Designing an antibody against a DUF2922 domain

How can an antibody grip a surface where small alanines and glycines lie among charged and polar side chains? Burying a polar group costs it contact with water, so a binder must supply a partner while also fitting the surrounding shape. This is the problem posed by the helices, strands and loops of a site on a DUF2922 domain-containing protein from Clostridiaceae. All structures and binding outcomes here are computed, not measured.

Target sequence: MNQRLELNFVKTDGAGARISLPNPDTSLEAEAVQNAMEAMIATDVFAPGGVALAAAQSARIVTTEITELDFEV

Starting antibody variable domains: VH: QVQLVQSGAEVKKPGSSVKVSCKVSGGSSISYEINWVRQAPGQGLEWMGRIILYRGVTNYAQKFQGRVTITADESTSTAYMELSSLRSEDTAVYYCARPLFSDLSNIWGQGTMVTVSS VL: DIQMTQSPSSLSASVGDRVTITCQASQDNNGFLNWYQHKPGKAPNLLISDVSILGTGVPSRFSGSGSGTHFTFTISSLQPEDIATYYCQHTGSPSGYTFGQGTKLEIK

Predicted starting complex, target first:
């Protein structure tokens, strides 16, 4: 079971940006994630495509399950 | 509960300006972005622009560039949308909206009817 | 700018029917796509964010899917209270948010 945290931002030019983090702590509360995203914006070190982050828009945990099919004889 | 409360309906003459307010009240004090969307009679939803309150960044739809000004007063948690050089086709209901991160939904104001008539 | 084209522009269906609305983006929007329900006299109501994530309190009969430039909104079993105009919305462009032209849904 593979999980990633997808963080959606708006950049200063109005474009969307998505930052994905692997192996998230799934016990995180939404407010804690939001506070972390605001800190990422405030540090001004994240500039996807050369444009700074301006606001947090949404966040989600994406879980991927792979089920191998069993062939019966 | 967080609410967006807009100023009341307005009747305006062509060529004048209107300024609609949108106040955040209730629950959360955190402000992100405030978007402005309108709907003219018989038409769909039309995005006009936004302000990101934390940094004062604005973005405007190309159609409204030069006629719309979006501002904010962080001390009162209020955003404003001013539309100038009004025409009859600017008659619409104007909404403010923002995402509420903690419940993964957008919150919308009640709408402000602006009527432009001679 | 990204243009959003919805199909159909209007739709009539019976209670219990499966309803499907599509939204085509003029270019890949990287999954920055929402679906709104708008009833007369009320503010628009967000149903689905980021292609497929149901909003708070949204019934499970609503769903969204798609990728790239093609997106689908589905009501699995139409209810009388679902009479509304439905909009897709792109949120990831420098031109901000772009709404599709809307789909008016009516009950037969």
């Amino acid at each position: 079971m593979n999980q990633r945290l997808e963080l959606n931002f708006v950049k200063t030019d109005g474009a969307g940006a998505r930052i994905s983090l692997p192996n998230p702590d799934t016990s995180l509360e939404a407010e804690a994630v939001q506070n972390a995203m605001e800190a990422m914006i405030a540090t001004d070190v994240f500039a996807p495509g050369g444009v700074a982050l301006a606001a947090a828009q949404s966040a989600r945990i994406v879980t991927t399950e792979i089920t191998e099919l069993d062939f019966e004889v | 509960q967080v609410q967006l409360v807009q100023s009341g309906a307005e009747v305006k003459k062509p060529g004048s300006s209107v300024k609609v307010s949108c106040k955040v009240s209730g629950g959360s004090s955190i402000s992100y972005e405030i978007n402005w969307v309108r709907q003219a009679p018989g038409q769909g939803l039309e995005w006009m622009g936004r302000i990101i309150l934390y940094r004062g960044v604005t973005n405007y739809a190309q159609k409204f560039q030069g006629r719309v000004t979006i501002t904010a007063d962080e001390s009162t948690s209020t955003a404003y949308m001013e539309l100038s050089s009004l025409r009859s086709e600017d008659t619409a209901v104007y909404y403010c909206a923002r995402p509420l991160f903690s419940d993964l939904s957008n919150i919308w104001g009640q709408g402000t009817m602006v009527t432009v008539s001679s | 700018d990204i243009q959003m084209t919805q199909s159909p522009s209007s739709l009539s269906a019976s209670v219990g029917d499966r309803v499907t609305i599509t939204c085509q983006a003029s270019q890949d929007n990287n999954g920055f796509l929402n679906w709104y329900q708008h009833k007369p006299g009320k503010a628009p109501n967000l149903l689905i964010s980021d292609v497929s994530i149901l909003g708070t309190g949204v019934p499970s009969r609503f769903s969204g899917s798609g990728s790239g430039t093609h997106f689908t909104f589905t009501i699995s079993s139409l209810q009388p209270e679902d009479i509304a105009t439905y909009y897709c919305q792109h949120t990831g462009s420098p031109s901000g948010y772009t709404f599709g032209q809307g789909t008016k849904l009516e009950i037969k």

Numbering is sequential along each chain. Antibody residues are marked heavy or light, and unmarked residues belong to the target. Each trial modifies the incumbent, the best design so far. The first incumbent is the starting antibody, which has no reliably predicted placement on the target.

What does heavy R55G + light G92V do? Predicted binding is reduced, and the incumbent stays. CDR-H2 loses a positive side chain and CDR-L3 trades a flexible glycine for a branched residue. Neither design docks convincingly, so contacts cannot explain the loss.

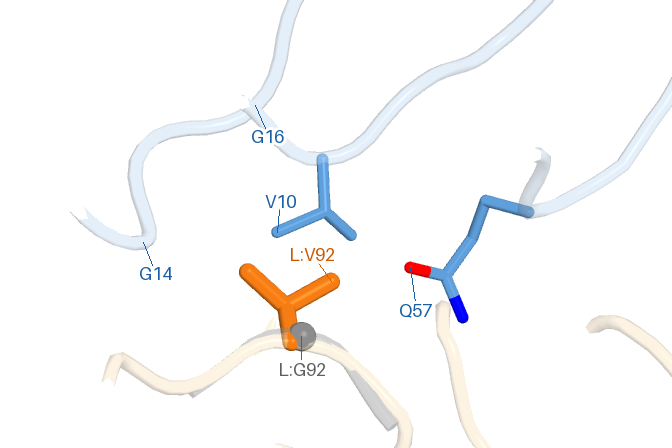
Light G92V near V10, G14, G16 and Q57, with the old binder laid onto the new pose, the old side chain gray, the new one orange and target residues blue. Dashes in these pictures mark polar contacts in a single prediction; the description keeps to bonds found in a majority of the models.

How does light G31Y + light F32Q fare? It comes out behind in the prediction and is dropped. CDR-L1 gains an aromatic ring at one position and loses one at the next, with no dependable binding geometry to show which matters.

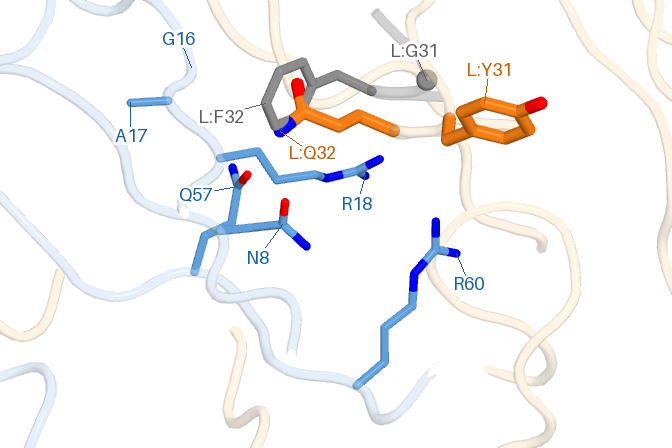
Light G31Y + light F32Q near N8, G16, A17 and R18.

What follows from heavy R50T + light D50W? The pair is predicted to weaken binding and is discarded. It removes a positive charge from CDR-H2 and a negative one from CDR-L2, but the complex is too uncertain to identify a lost partner.

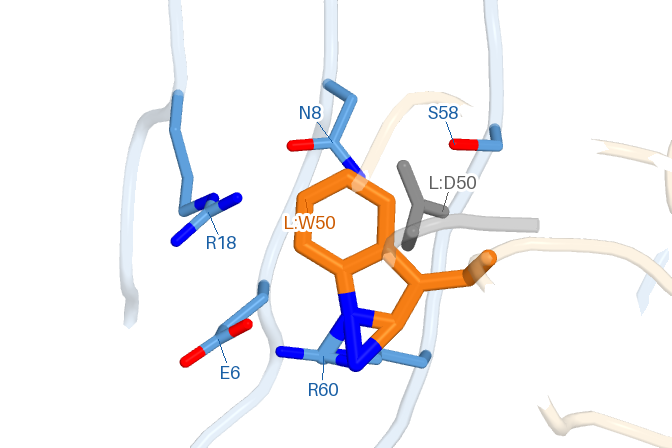
Light D50W near E6, N8, R18 and R60.

What is the effect of heavy I52L + heavy N59Y? The result is a poorer predicted binder, so the incumbent stands. One CDR-H2 side chain changes its branching and another becomes a large aromatic, while the docking remains unresolved.

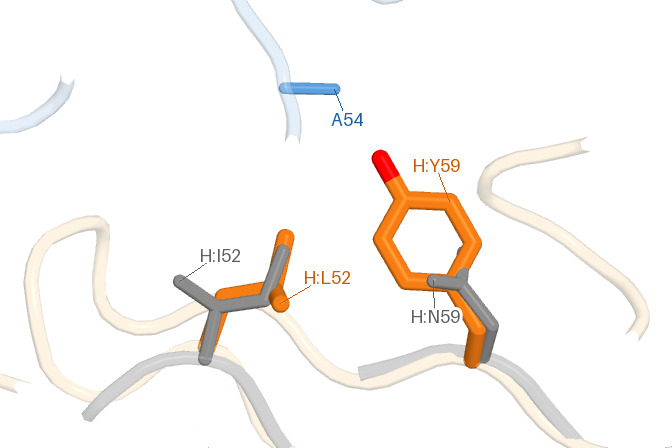
Heavy I52L + heavy N59Y near A54, with the old binder laid onto the new pose.

How does light I53V + light P94V compare? Predicted binding is essentially unchanged, and neither replacement is kept. Shortening a hydrophobic side chain in CDR-L2 and removing a proline's constraint from CDR-L3 still yields no trustworthy placement.

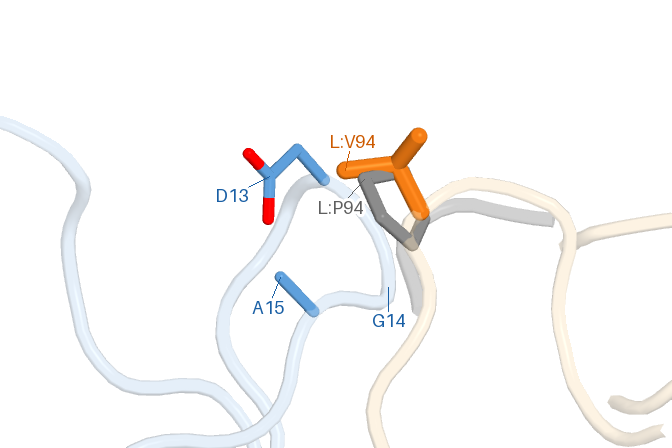
Light P94V near D13, G14 and A15.

What happens with heavy R50D + heavy R55M? This is expected to reduce affinity and is set aside. CDR-H2 has one positive charge reversed and another neutralized. Every trial so far that removes either arginine falls behind, though always alongside a second change and without usable contacts.

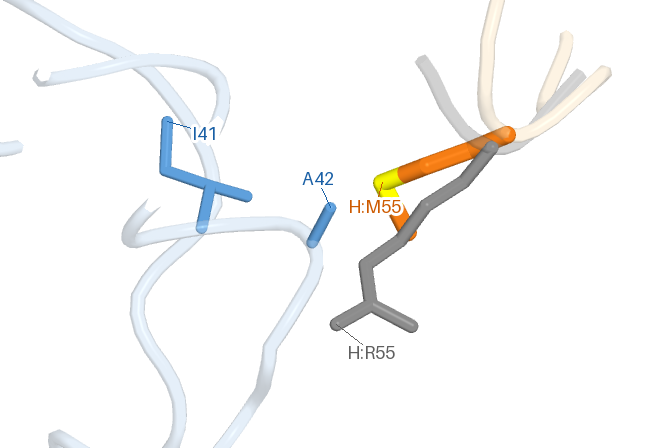
Heavy R55M near I41 and A42, with the old binder laid onto the new pose.

What comes of light N30Q + light S93H? It comes out about level in the prediction, and the incumbent is retained. Contacts do emerge: the backbone of light Q30 in CDR-L1 hydrogen bonds to R18, and light H93 in CDR-L3 grazes G14 and A15. Neither new side chain takes a firm hold, which may explain the lack of gain.

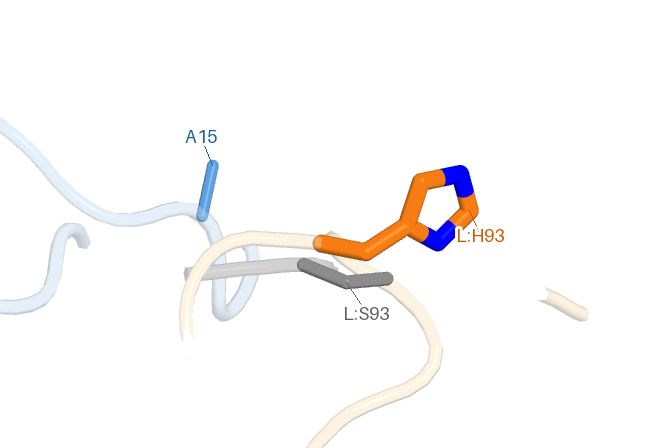
Light S93H near A15.

Where does heavy E33D + light S93G leave the design? Predicted binding stays about the same, so the pair is not adopted. A shorter acid in CDR-H1 and a more flexible CDR-L3 leave the antibody's position unsettled.

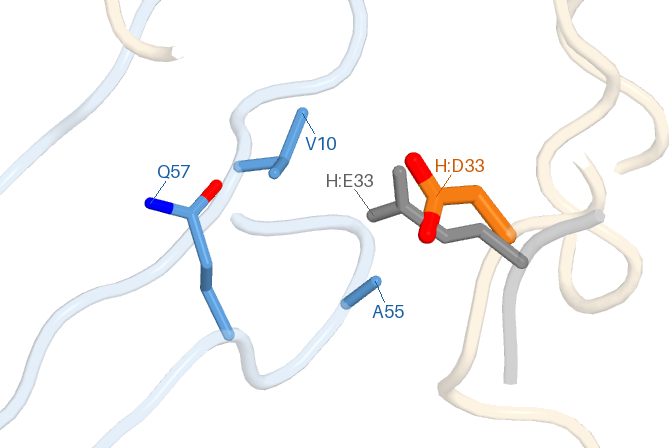
Heavy E33D near V10, A55 and Q57.

What does light F32V + light T91H bring? Predicted binding is reduced, and the starting antibody remains the incumbent. CDR-L3 gains a histidine and CDR-L1 loses its phenylalanine. Both trials removing that ring fall behind, a hint that it matters, but there are no reliable contacts to confirm this.

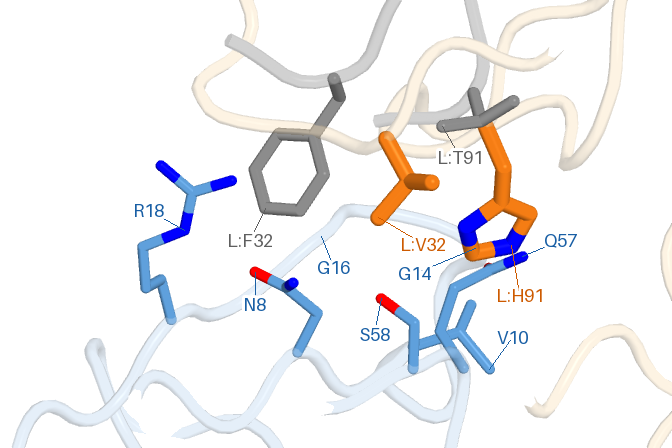
Light F32V + light T91H near N8, V10, G16, R18 and Q57.

How does heavy N59H + light P94K perform? Predicted binding is improved, and this becomes the incumbent. A defined complex now appears. Heavy H59 in CDR-H2 hydrogen bonds to the backbone of T12 and G14 and rests against D13 and G14. Light K94 in CDR-L3 forms a salt bridge with D13 and lies against it and A15. Polar complementarity around this target loop plausibly anchors the antibody in a way the earlier tyrosine and valine did not, though neither replacement is tested alone.

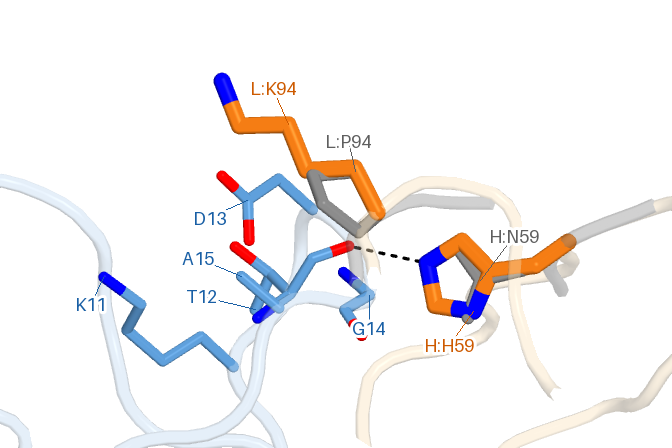
Heavy N59H + light P94K near T12, D13, G14 and A15.

What is the result of heavy S29R + light I53T? It comes out ahead in the prediction, and both replacements carry forward. In CDR-H1, heavy S29 offered a hydrogen bond to E38. The longer, positive arginine makes a salt bridge there, hydrogen bonds to N35 and packs against Q34 along the helix. In CDR-L2, light I53 simply leaned on R60, whereas threonine hydrogen bonds to it. Either better-matched partner could account for the gain.

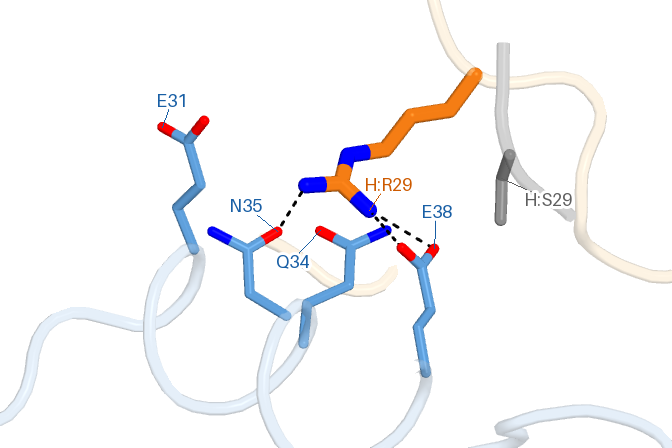
Heavy S29R near E31, Q34, N35 and E38.

What does heavy Y32R + light T53R do? Predicted binding is greatly reduced, and the pair is rejected. The antibody no longer has a credible placement. Light T53 had hydrogen bonded to R60, and an arginine there may repel that positive neighbor. Heavy Y32 in CDR-H1 had no consistent target contact but could be supporting its own loop.

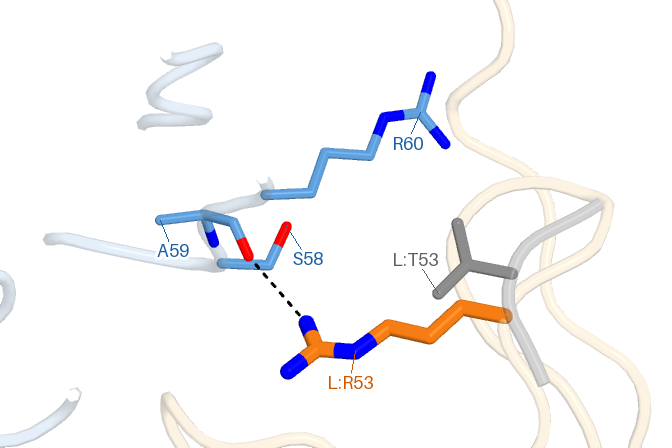
Light T53R near S58, A59 and R60.

How does light N29I + light F32W turn out? It is a better predicted binder and takes over as incumbent. Within CDR-L1, light residue 29 has no stable target contact before or after, while tryptophan covers the same N8, G16, A17 and R18 as phenylalanine. The contacts therefore leave the gain unexplained. The broader ring may cover this strand surface more fully, or isoleucine may steady the loop.

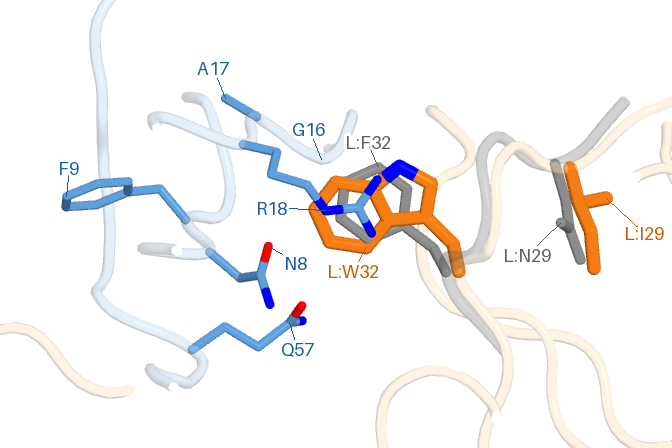
Light N29I + light F32W near N8, G16, A17 and R18.

What is the effect of heavy F101I + heavy S102T? The pair is expected to enhance affinity and joins the incumbent. In CDR-H3, heavy F101 lay against Q57 and S58. Isoleucine adds Q34, A56 and A59, and its backbone hydrogen bonds to that of A59. Heavy T102 meets A30 and V33, where serine had no lasting contact. Compact, branched side chains seem to seat the loop better between helix and strand.

Elsewhere, heavy R29 gains a hydrogen bond to Q34, heavy P99 meets Q57 and heavy L104 meets R60. Hydrogen bonds from heavy S31 to E38 and light D50 to S58 are lost.

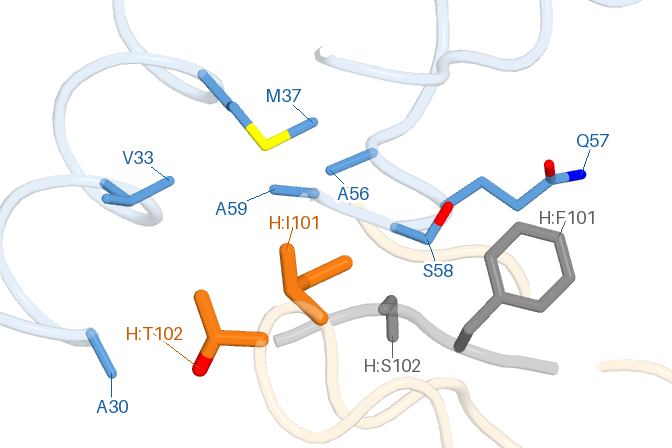
Heavy F101I + heavy S102T near A30, V33, Q57 and A59, with the old binder laid onto the new pose.

What happens with heavy L104N + light V51A? Predicted binding is about unchanged, so the incumbent stays. Heavy L104 in CDR-H3 packed against R60, but asparagine only brushes S58, A59 and R60. Light residue 51 in CDR-L2 makes no regular target contact in either form. Heavy I101 loses its packing and backbone bond with A59, and heavy T102 trades V33 for Q34, while light D50 gains a salt bridge with R60. These shifts may roughly cancel.

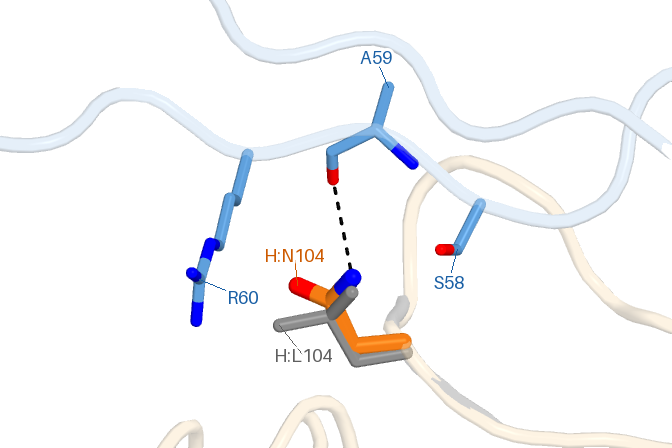
Heavy L104N near S58, A59 and R60.

The best design overall carries heavy S29R + N59H + F101I + S102T and light N29I + F32W + I53T + P94K. It is a far better predicted binder than the start, with a moderately confident modelled interface.

Final sequence: VH: QVQLVQSGAEVKKPGSSVKVSCKVSGGSRISYEINWVRQAPGQGLEWMGRIILYRGVTHYAQKFQGRVTITADESTSTAYMELSSLRSEDTAVYYCARPLITDLSNIWGQGTMVTVSS VL: DIQMTQSPSSLSASVGDRVTITCQASQDINGWLNWYQHKPGKAPNLLISDVSTLGTGVPSRFSGSGSGTHFTFTISSLQPEDIATYYCQHTGSKSGYTFGQGTKLEIK

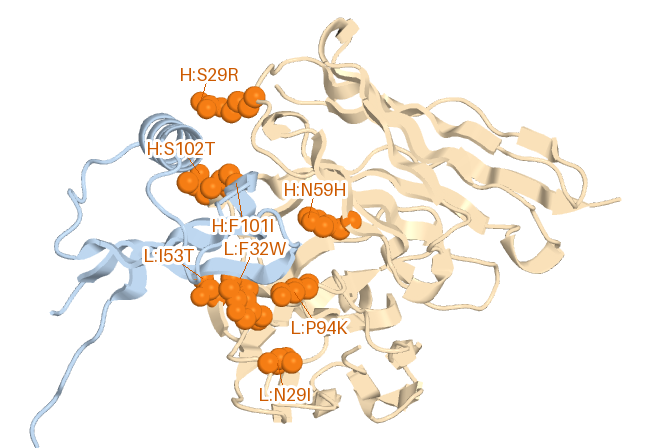
The whole final complex, with the target pale blue, the binder pale orange and side chains that differ from the start as orange spheres.

What does this target want from a binder? The predictions favor positive side chains facing its acids: heavy R29 at E31 and E38, heavy R55 at D44, and light K94 at D13, with heavy H59 bonding to the neighboring loop backbone. The target's arginines suit acidic or small polar partners, with light D50 pairing with R18 and light T53 bonding to R60.

The favored packing places a broad aromatic, light W32, over N8 and G16 through R18, and compact branched residues, heavy I101 and heavy T102, between the helix and the strand from A56 to A59. Heavy I52 and heavy Y54 add contact with A54, A55 and I41, and light Y97 hydrogen bonds to Q57. Backbone hydrogen bonds from heavy S31, heavy I101 and light G92 to A56, A59 and G16, respectively, suggest that loop shape matters too.

The predictions disfavor designs that lose heavy R50, heavy R55, light D50, light G92 or the ring at light 32, and most strongly the one with arginines at heavy 32 and light 53. Because every trial changes two residues, these preferences belong to the combinations, and the role of each position remains an inference.